# Refining a minibinder against a Calditrichota response regulator

The target was a response regulator from Calditrichota, possibly a single domain of the full protein. Its binding site combined a partly hydrophobic helical surface with charged side chains and exposed loop backbone.

Target sequence: MRALIVEDNFTNRKILQRFLEDKFETDVAVDGLEAVAAFQEALNEGKPYNVIFLDIMMPNKDGMEVLRDIREYEEKRGIMGLDGVKIIMTSSLEGNHDILNAFKAGCEAYIVKPYNKQQIEARLAELGCDTVTV

Starting binder, 68 residues: SLKLQIDLFRFLRRYSYKERKKYQKLFQKKLKEFRAKESERSTERERERRLKKLIKQIKKFIEREASQ

Here is the predicted structure of the unmutated complex.
């Protein structure tokens, strides 16, 4: 399975990579422009990401803009609903308004920072992207 | 409540982007009407129960329309 980690903080990127490396091939994007480019390239090459961990608070193109761009791109490609990439938002923001807006825009899950492995594994299991033994 | 609204938005993920926007507008319209008719004397529990019923009705409407 392939995962894209969109996070501008070096320590957070490494933590997520370590949590995922046993079961996922991971790529990193350090801002929203890189994230959109990586998503589009993977899809165009026929090797789409299974899940994206998407930080909201980033300079220039924030995670909410990336989420909207990804969903619009999928629509144009005829990729509908539950066939789209699973997007897990990550954020320091824990207000109800921020969480609702993310789900309204089309994310599948939301994790308030700081992350821990149990939270990551729980969200992956919920979305059917987990590494649970067969 | 937050949980009920998240549940509806997650339910809508099964539809296309255009369909989701349409159904989100429908929900916002129904929620505005719901709030306009809300009694000042309703308990929080009564409001939650009625909101849950509203969301269930909206889900059923959407399922019927999508299956035409």
């Amino acid at each position: 399975m392939r995962a894209l980690i969109v996070e501008d903080n070096f320590t957070n990127r490494k933590i997520l990579q370590r949590f995922l490396e046993d079961k996922f091939e991971t790529d990193v994007a350090v801002d929203g422009l890189e994230a959109v480019a990586a998503f589009q390239e993977a899809l165009n090459e026929g090797k789409p990401y299974n899940v994206i961990f998407l930080d909201i608070m980033m300079p220039n193109k924030d995670g909410m803009e990336v989420l909207r761009d990804i969903r619009e791109y999928e629509e144009k490609r005829g990729i509908m609903g539950l066939d789209g990439v699973k997007i897990i938002m990550t954020s320091s923001l824990e207000g109800n308004h921020d969480i609702l807006n993310a789900f309204k825009a089309g994310c599948e899950a939301y994790i308030v920072k700081p992350y821990n492995k149990q939270q990551i594994e729980a969200r992956l299991a919920e979305l059917g992207c987990d590494t649970v033994t067969v | 409540s937050l949980k009920l609204q998240i549940d509806l938005f997650r339910f809508l993920r099964r539809y296309s982007y255009k369909e989701r926007k349409k159904y989100q507008k429908l929900f916002q319209k129904k929620l505005k009407e719901f709030r306009a008719k809300e009694s000042e004397r309703s308990t929080e529990r009564e409001r939650e129960r009625r909101l849950k019923k509203l969301i269930k009705q909206i889900k059923k409407f959407i399922e019927r329309e999508a299956s035409q």

All structures and outcomes were computed rather than measured, so every effect on binding is a prediction.

At the start, binder L2, Q5, I6 and F9 in helix 1 covered the patch around target L100 and F103. Binder R13 reached the target loops, and Y17 in helix 2 met target E75. Each mutant was made from the baseline, the best design so far. Residues belong to the binder unless marked as the target's.

## 1. F9Y/R10K/K52R

F9Y/R10K/K52R ranked better and became the baseline. Y9 kept the aromatic packing against target L100, F103 and K104. K10 still lay against target F103 but lacked arginine's hydrogen bond to the target E108 backbone, while position 52 in helix 3 made no lasting contact. These contacts did not explain the gain.

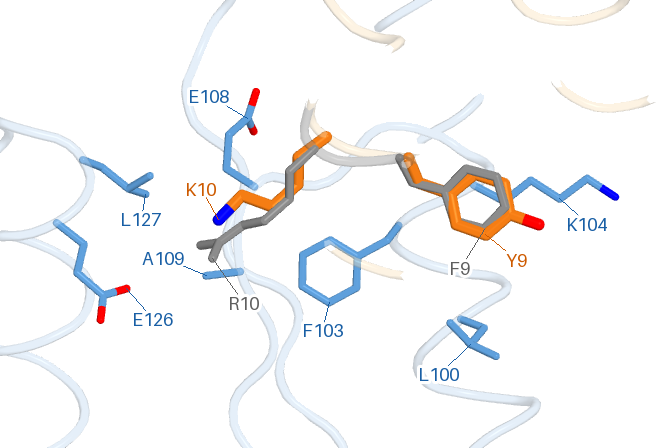
F9Y and R10K near target L100, F103, K104 and E108, with old side chains gray, new ones orange and target residues blue. Dashes in these pictures mark polar contacts in a single prediction; the text follows the consensus of the predictions, so the two can differ.

## 2. Q5E/F34L/S42P

Predicted affinity was essentially unchanged by Q5E/F34L/S42P, and the baseline stayed. Glutamate, similar in size to glutamine, preserved the contact with target L100. Positions 34 in helix 2 and 42 in a loop had no persistent target partner before or after.

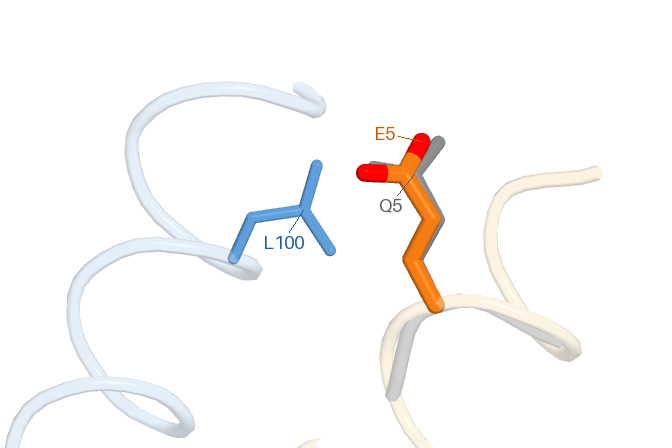
Q5E beside target L100.

## 3. Y9R/S16K

Y9R/S16K ranked far worse, and no reliable binding arrangement emerged. Loop residue S16 had made no lasting contact, whereas Y9 had covered target L100, F103 and K104. Putting a charge on that largely nonpolar patch was the likelier cause, although the changes were not separated.

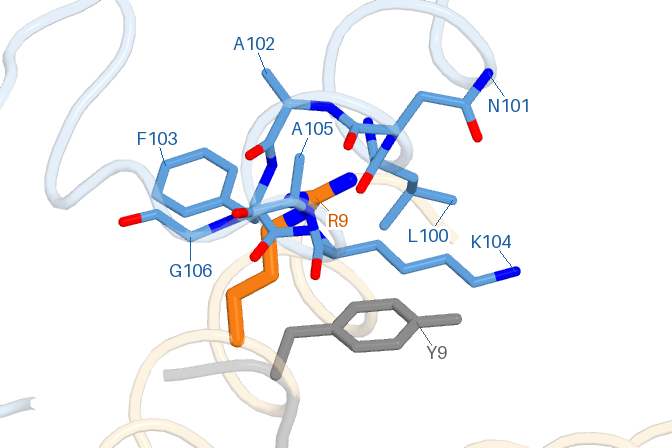
Y9R laid onto the earlier design's pose, near target L100, F103 and K104.

## 4. R20H/K21L

R20H/K21L was predicted to bind better, and both changes were kept. Neither helix 2 position had engaged the target steadily, but H20 now took over from Q24 in hydrogen bonding to the target K104 backbone. R13 and Y15 gained backbone hydrogen bonds with target L82 and G81, respectively, and S16 met target M80. The compact histidine may have allowed closer seating, though L21 could have helped indirectly.

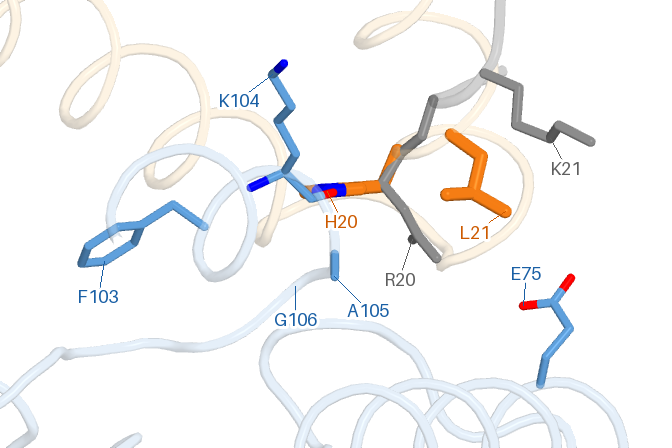
R20H and K21L with target E75 and F103 through G106.

## 5. R14K/Y15V/S16N

With R14K/Y15V/S16N, predicted affinity decreased sharply, and the binder could not be placed with confidence. The original residues, where helix 1 runs into a loop, had contacted target L82, G81 and M80, respectively. Replacing them together may have distorted this turn.

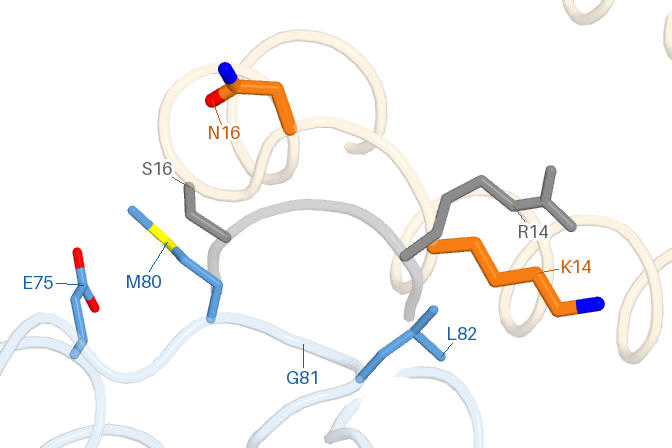
R14K and S16N near target E75, M80, G81 and L82.

## 6. R13T/Y15T/K18N

The mutant R13T/Y15T/K18N ranked far worse and gave no dependable complex. R13 had formed a salt bridge with target E108 and hydrogen bonds to the backbone of target G81 and G106. Threonine lacks both the reach and the charge, a plausible cause, although replacing Y15 or the peripheral K18 may have contributed.

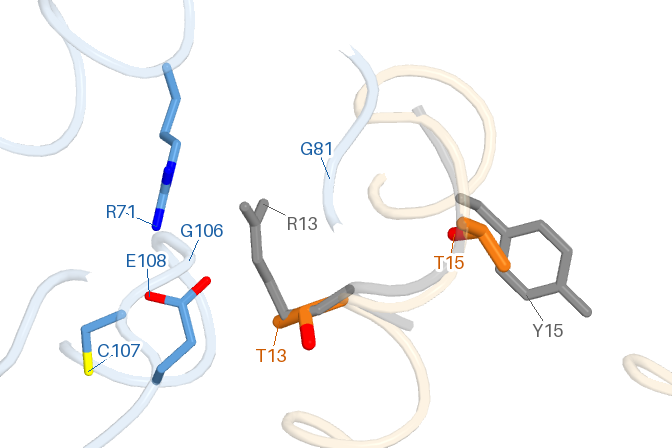
R13T and Y15T near target R71, G81, G106 and E108.

## 7. Y9W/Y15Q/Y17Q

Y9W/Y15Q/Y17Q was predicted to bind far worse, with its placement unresolved. Tryptophan may have crowded the patch at target F103, while Q17 removed a ring that had rested against target R71, E72 and E75. With Y15 also replaced, no single change could be blamed.

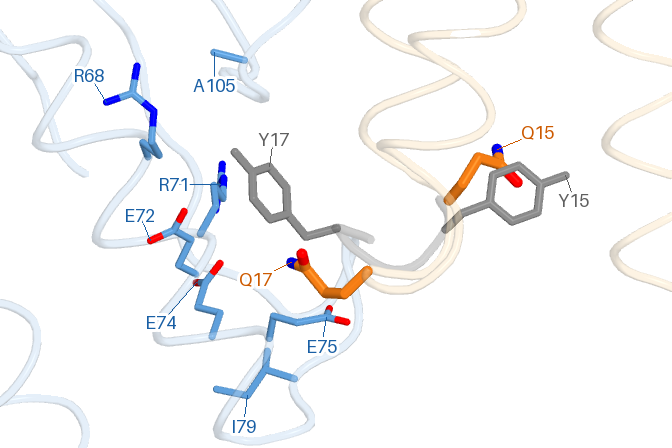
Y17Q and Y15Q laid onto the earlier design's pose, near target R71, E72 and E75.

## 8. I6M/Y17E/H20M

I6M/Y17E/H20M was predicted to destabilize the complex greatly. M6 still touched target F103, but E17 lost tyrosine's contacts with target R71 and E72 and sat near target E75, probably repelling it. M20 only grazed target K104, whose backbone bonded to Q24 again, and the loop contacts gained in mutant 4 disappeared.

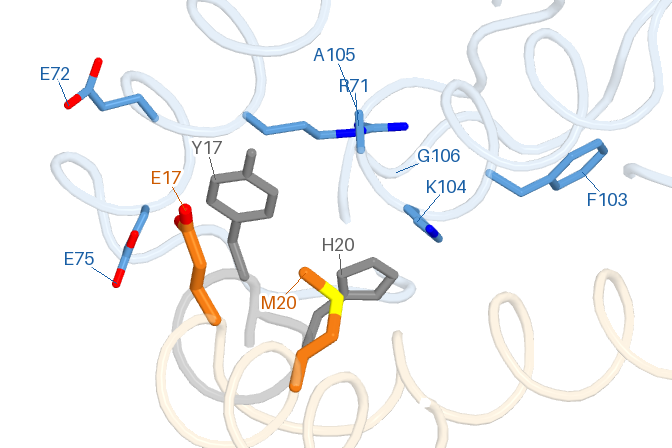
Y17E and H20M near target R71, E72, E75 and K104.

## 9. Y17N

Y17N alone ranked worse. Asparagine hydrogen bonded to target E75 but no longer reached target R71 or E72. The contacts of Y15, S16 and H20 were also lost, although Q24 regained its bond to target K104. Tyrosine's broad surface apparently helped seat the neighboring residues in a way a small polar group could not.

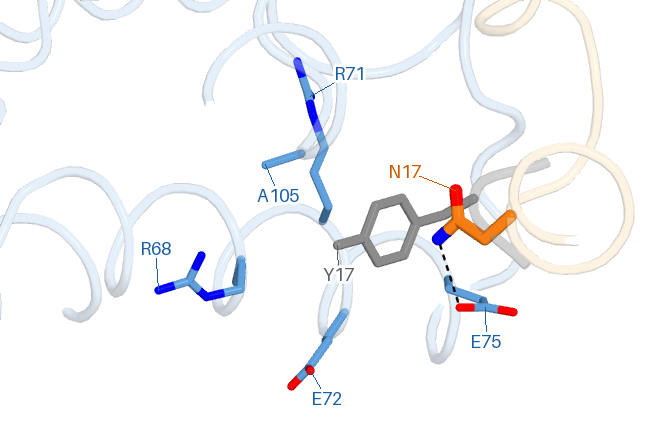
Y17N beside target R71, E72 and E75.

## 10. L2H/Y15H/Y17D

Predicted affinity decreased steeply for L2H/Y15H/Y17D, which had no trustworthy bound model. L2 had lain against target N96 and L100, and Y15 had bonded to target G81 through its backbone. Both may have been disturbed, and aspartate at 17 would be expected to repel target E72 and E75.

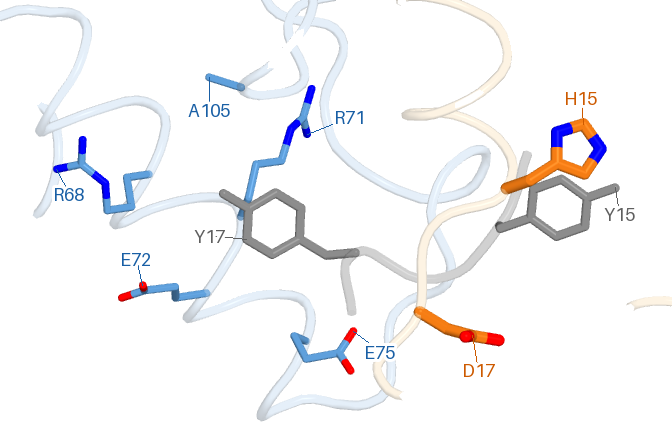
Y17D and Y15H laid onto the earlier design's pose, near target R71, E72 and E75.

## 11. R13H

The single change R13H was predicted to bind worse. Histidine kept the backbone bond with target L82 and found another hydrogen bond, to the target C107 backbone. However, the salt bridge to target E108 and the bonds to target G81 and G106 vanished. Arginine's long, charged, donor-rich side chain seemed to suit this site despite the nearby positive charge of target R71.

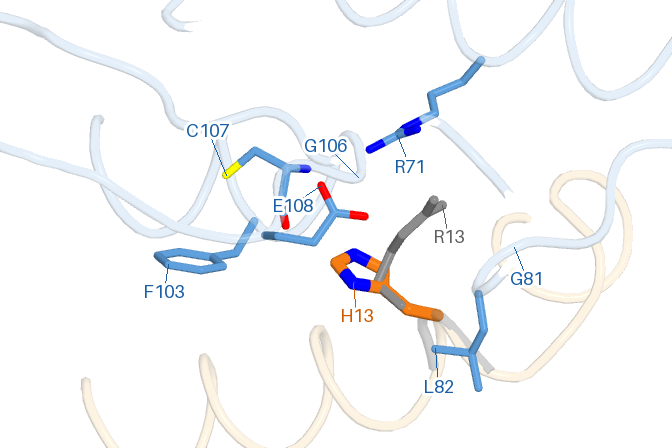
R13H among target R71, G81, L82, G106, C107 and E108.

## 12. Y9F/S16P

Y9F/S16P ranked worse. Both positions kept their packing partners, but the hydrogen bonds from Y15 to target G81 and from H20 to target K104 were lost, as was Y17's contact with target E72. Proline may have constrained the loop unfavorably, though a role for the missing tyrosine hydroxyl could not be excluded.

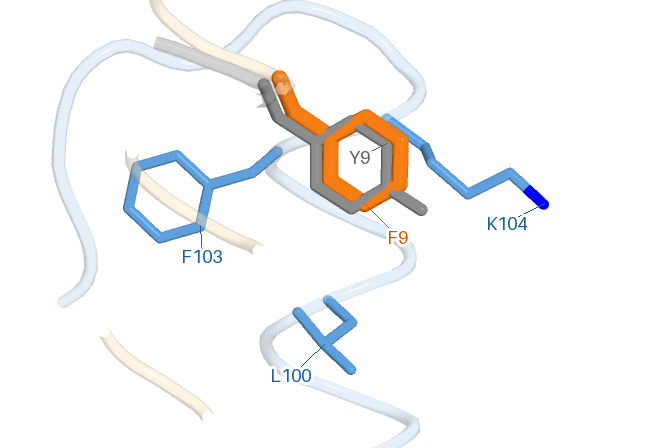
Y9F against target L100, F103 and K104.

## 13. L2A/R14E/Y17K

L2A/R14E/Y17K ranked far worse, leaving the binding geometry uncertain. The changes shortened a side chain on target L100, reversed a charge beside target L82 and removed the ring on target R71, E72 and E75. Weakened packing at several points was a reasonable inference.

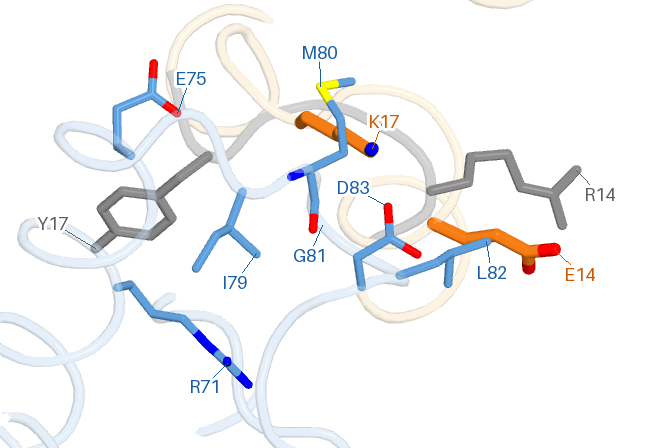
Y17K and R14E laid onto the earlier design's pose, near target R71, E75, L82 and D83.

## 14. Q5E/L8F/F61L

Predicted affinity increased with Q5E/L8F/F61L, which became the baseline. E5 touched target L100 as glutamine had, and positions 8 in helix 1 and 61 in helix 3 still lacked steady target contacts, leaving the gain unexplained. Since Q5E had also appeared in the neutral mutant 2, the other changes may have helped through the binder's own packing.

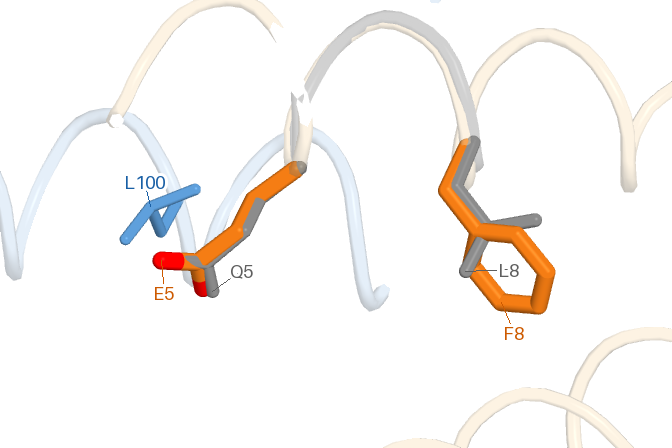
Q5E and L8F with target L100.

## 15. Y9N/S16T/Y17L

Y9N/S16T/Y17L was predicted to destabilize the complex. T16 still met target M80, and L17 preserved tyrosine's contacts with target R71, E72 and E75. Both N9 and L2, however, lost contact with target L100, suggesting that a small polar residue at 9 covered the hydrophobic patch poorly.

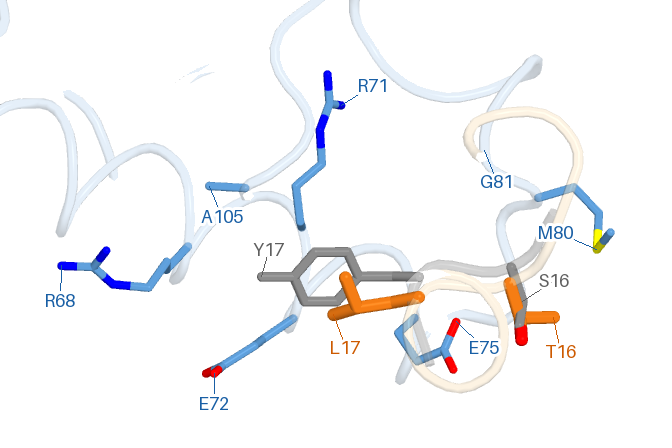
Y17L and S16T near target R71, E72, E75 and M80.

## 16. L2E/I6V/Y17N

The combination L2E/I6V/Y17N ranked far worse. V6 still reached target F103, but E2 lost target L100, N17 retained only target E75, and H20 lost its bond to target K104. The drop exceeded that for Y17N alone on the previous baseline, suggesting an added cost from the helix 1 changes.

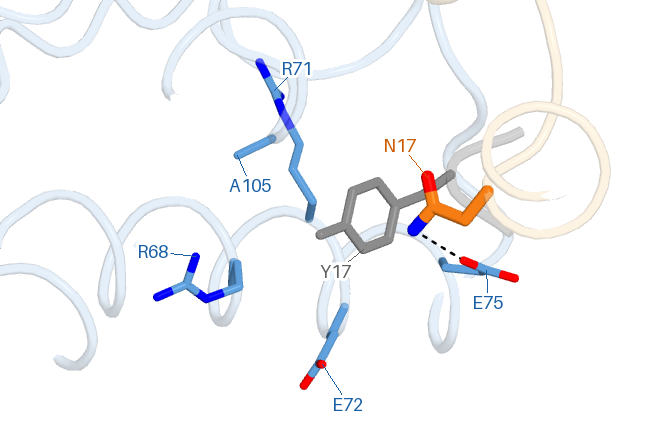
Y17N near target R68, R71, E72 and E75.

## 17. I6V/Y9R/H20P

I6V/Y9R/H20P was predicted to bind far worse and yielded no credible placement. As in mutant 3, arginine replaced the ring on target L100 and F103, here beside a shortened residue 6. Proline also removed the side chain that had bonded to target K104 and may have disrupted helix 2.

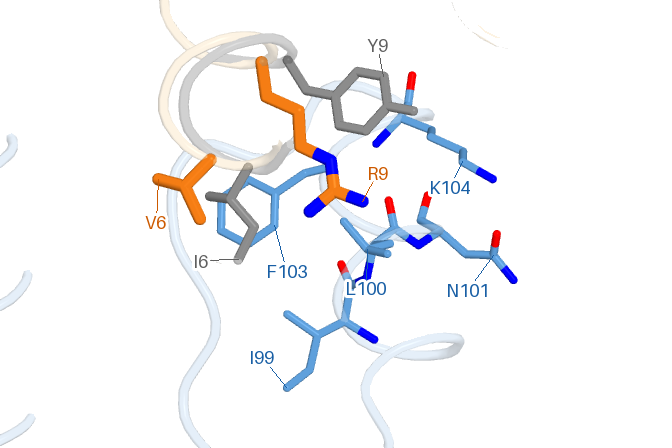
Y9R and I6V laid onto the earlier design's pose, near target I99, L100, F103 and K104.

## 18. Q24G

Q24G was predicted to stabilize the complex and was kept. Q24 in helix 2 had only brushed target K104, and glycine made no lasting contact. The gains lay elsewhere: I6 reached target I99, while H20 added a hydrogen bond to the target F103 backbone and contact with target G106. Removing the side chain may have let the helices settle closer to the target.

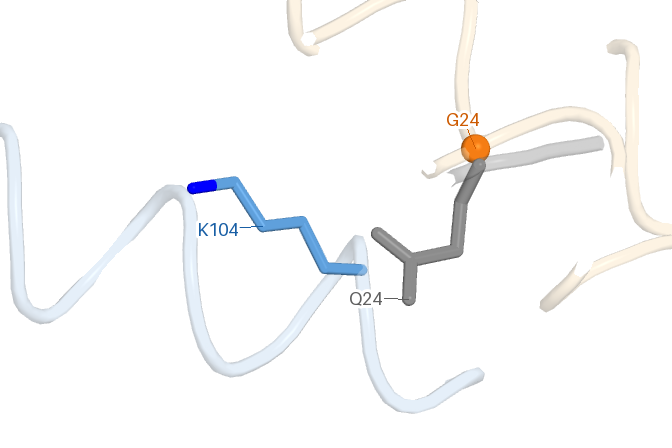
Q24G beside target K104.

## The final design and what the target wants

Mutant 18 was the best design and ranked far better than the start, with a confidently predicted interface. It carried Q5E/L8F/F9Y/R10K/R20H/K21L/Q24G/K52R/F61L.

Final sequence: SLKLEIDFYKFLRRYSYKEHLKYGKLFQKKLKEFRAKESERSTERERERRLRKLIKQIKKLIEREASQ

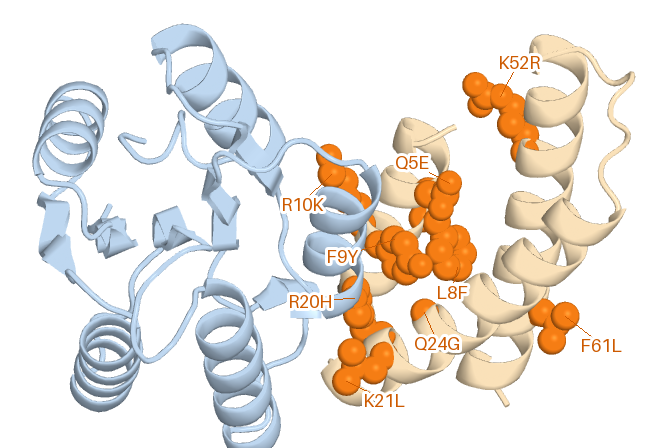
The final complex, with the target pale blue, the binder pale orange and side chains that differ from the start as orange spheres.

The predictions favored nonpolar coverage of target I99, L100 and F103, supplied by L2, I6 and the ring of Y9. They favored arginine at 13, pairing with target E108 and the loop backbone, and a broad side chain at 17, with tyrosine spanning target R71, E72 and E75. Histidine at 20 supplied hydrogen bonds to the target backbone, most fully with glycine at 24. Single changes supported the preferences at 13, 17 and 24, whereas the others were inferred from combinations.

The predictions disfavored charged or small polar residues at 2, 9 and 17, the loss of arginine at 13, and proline at 16 or 20. Every mutant that altered residues 14 to 16 also ranked lower, though none tested such a change alone, so the predictions favored leaving that turn intact against target M80, G81 and L82.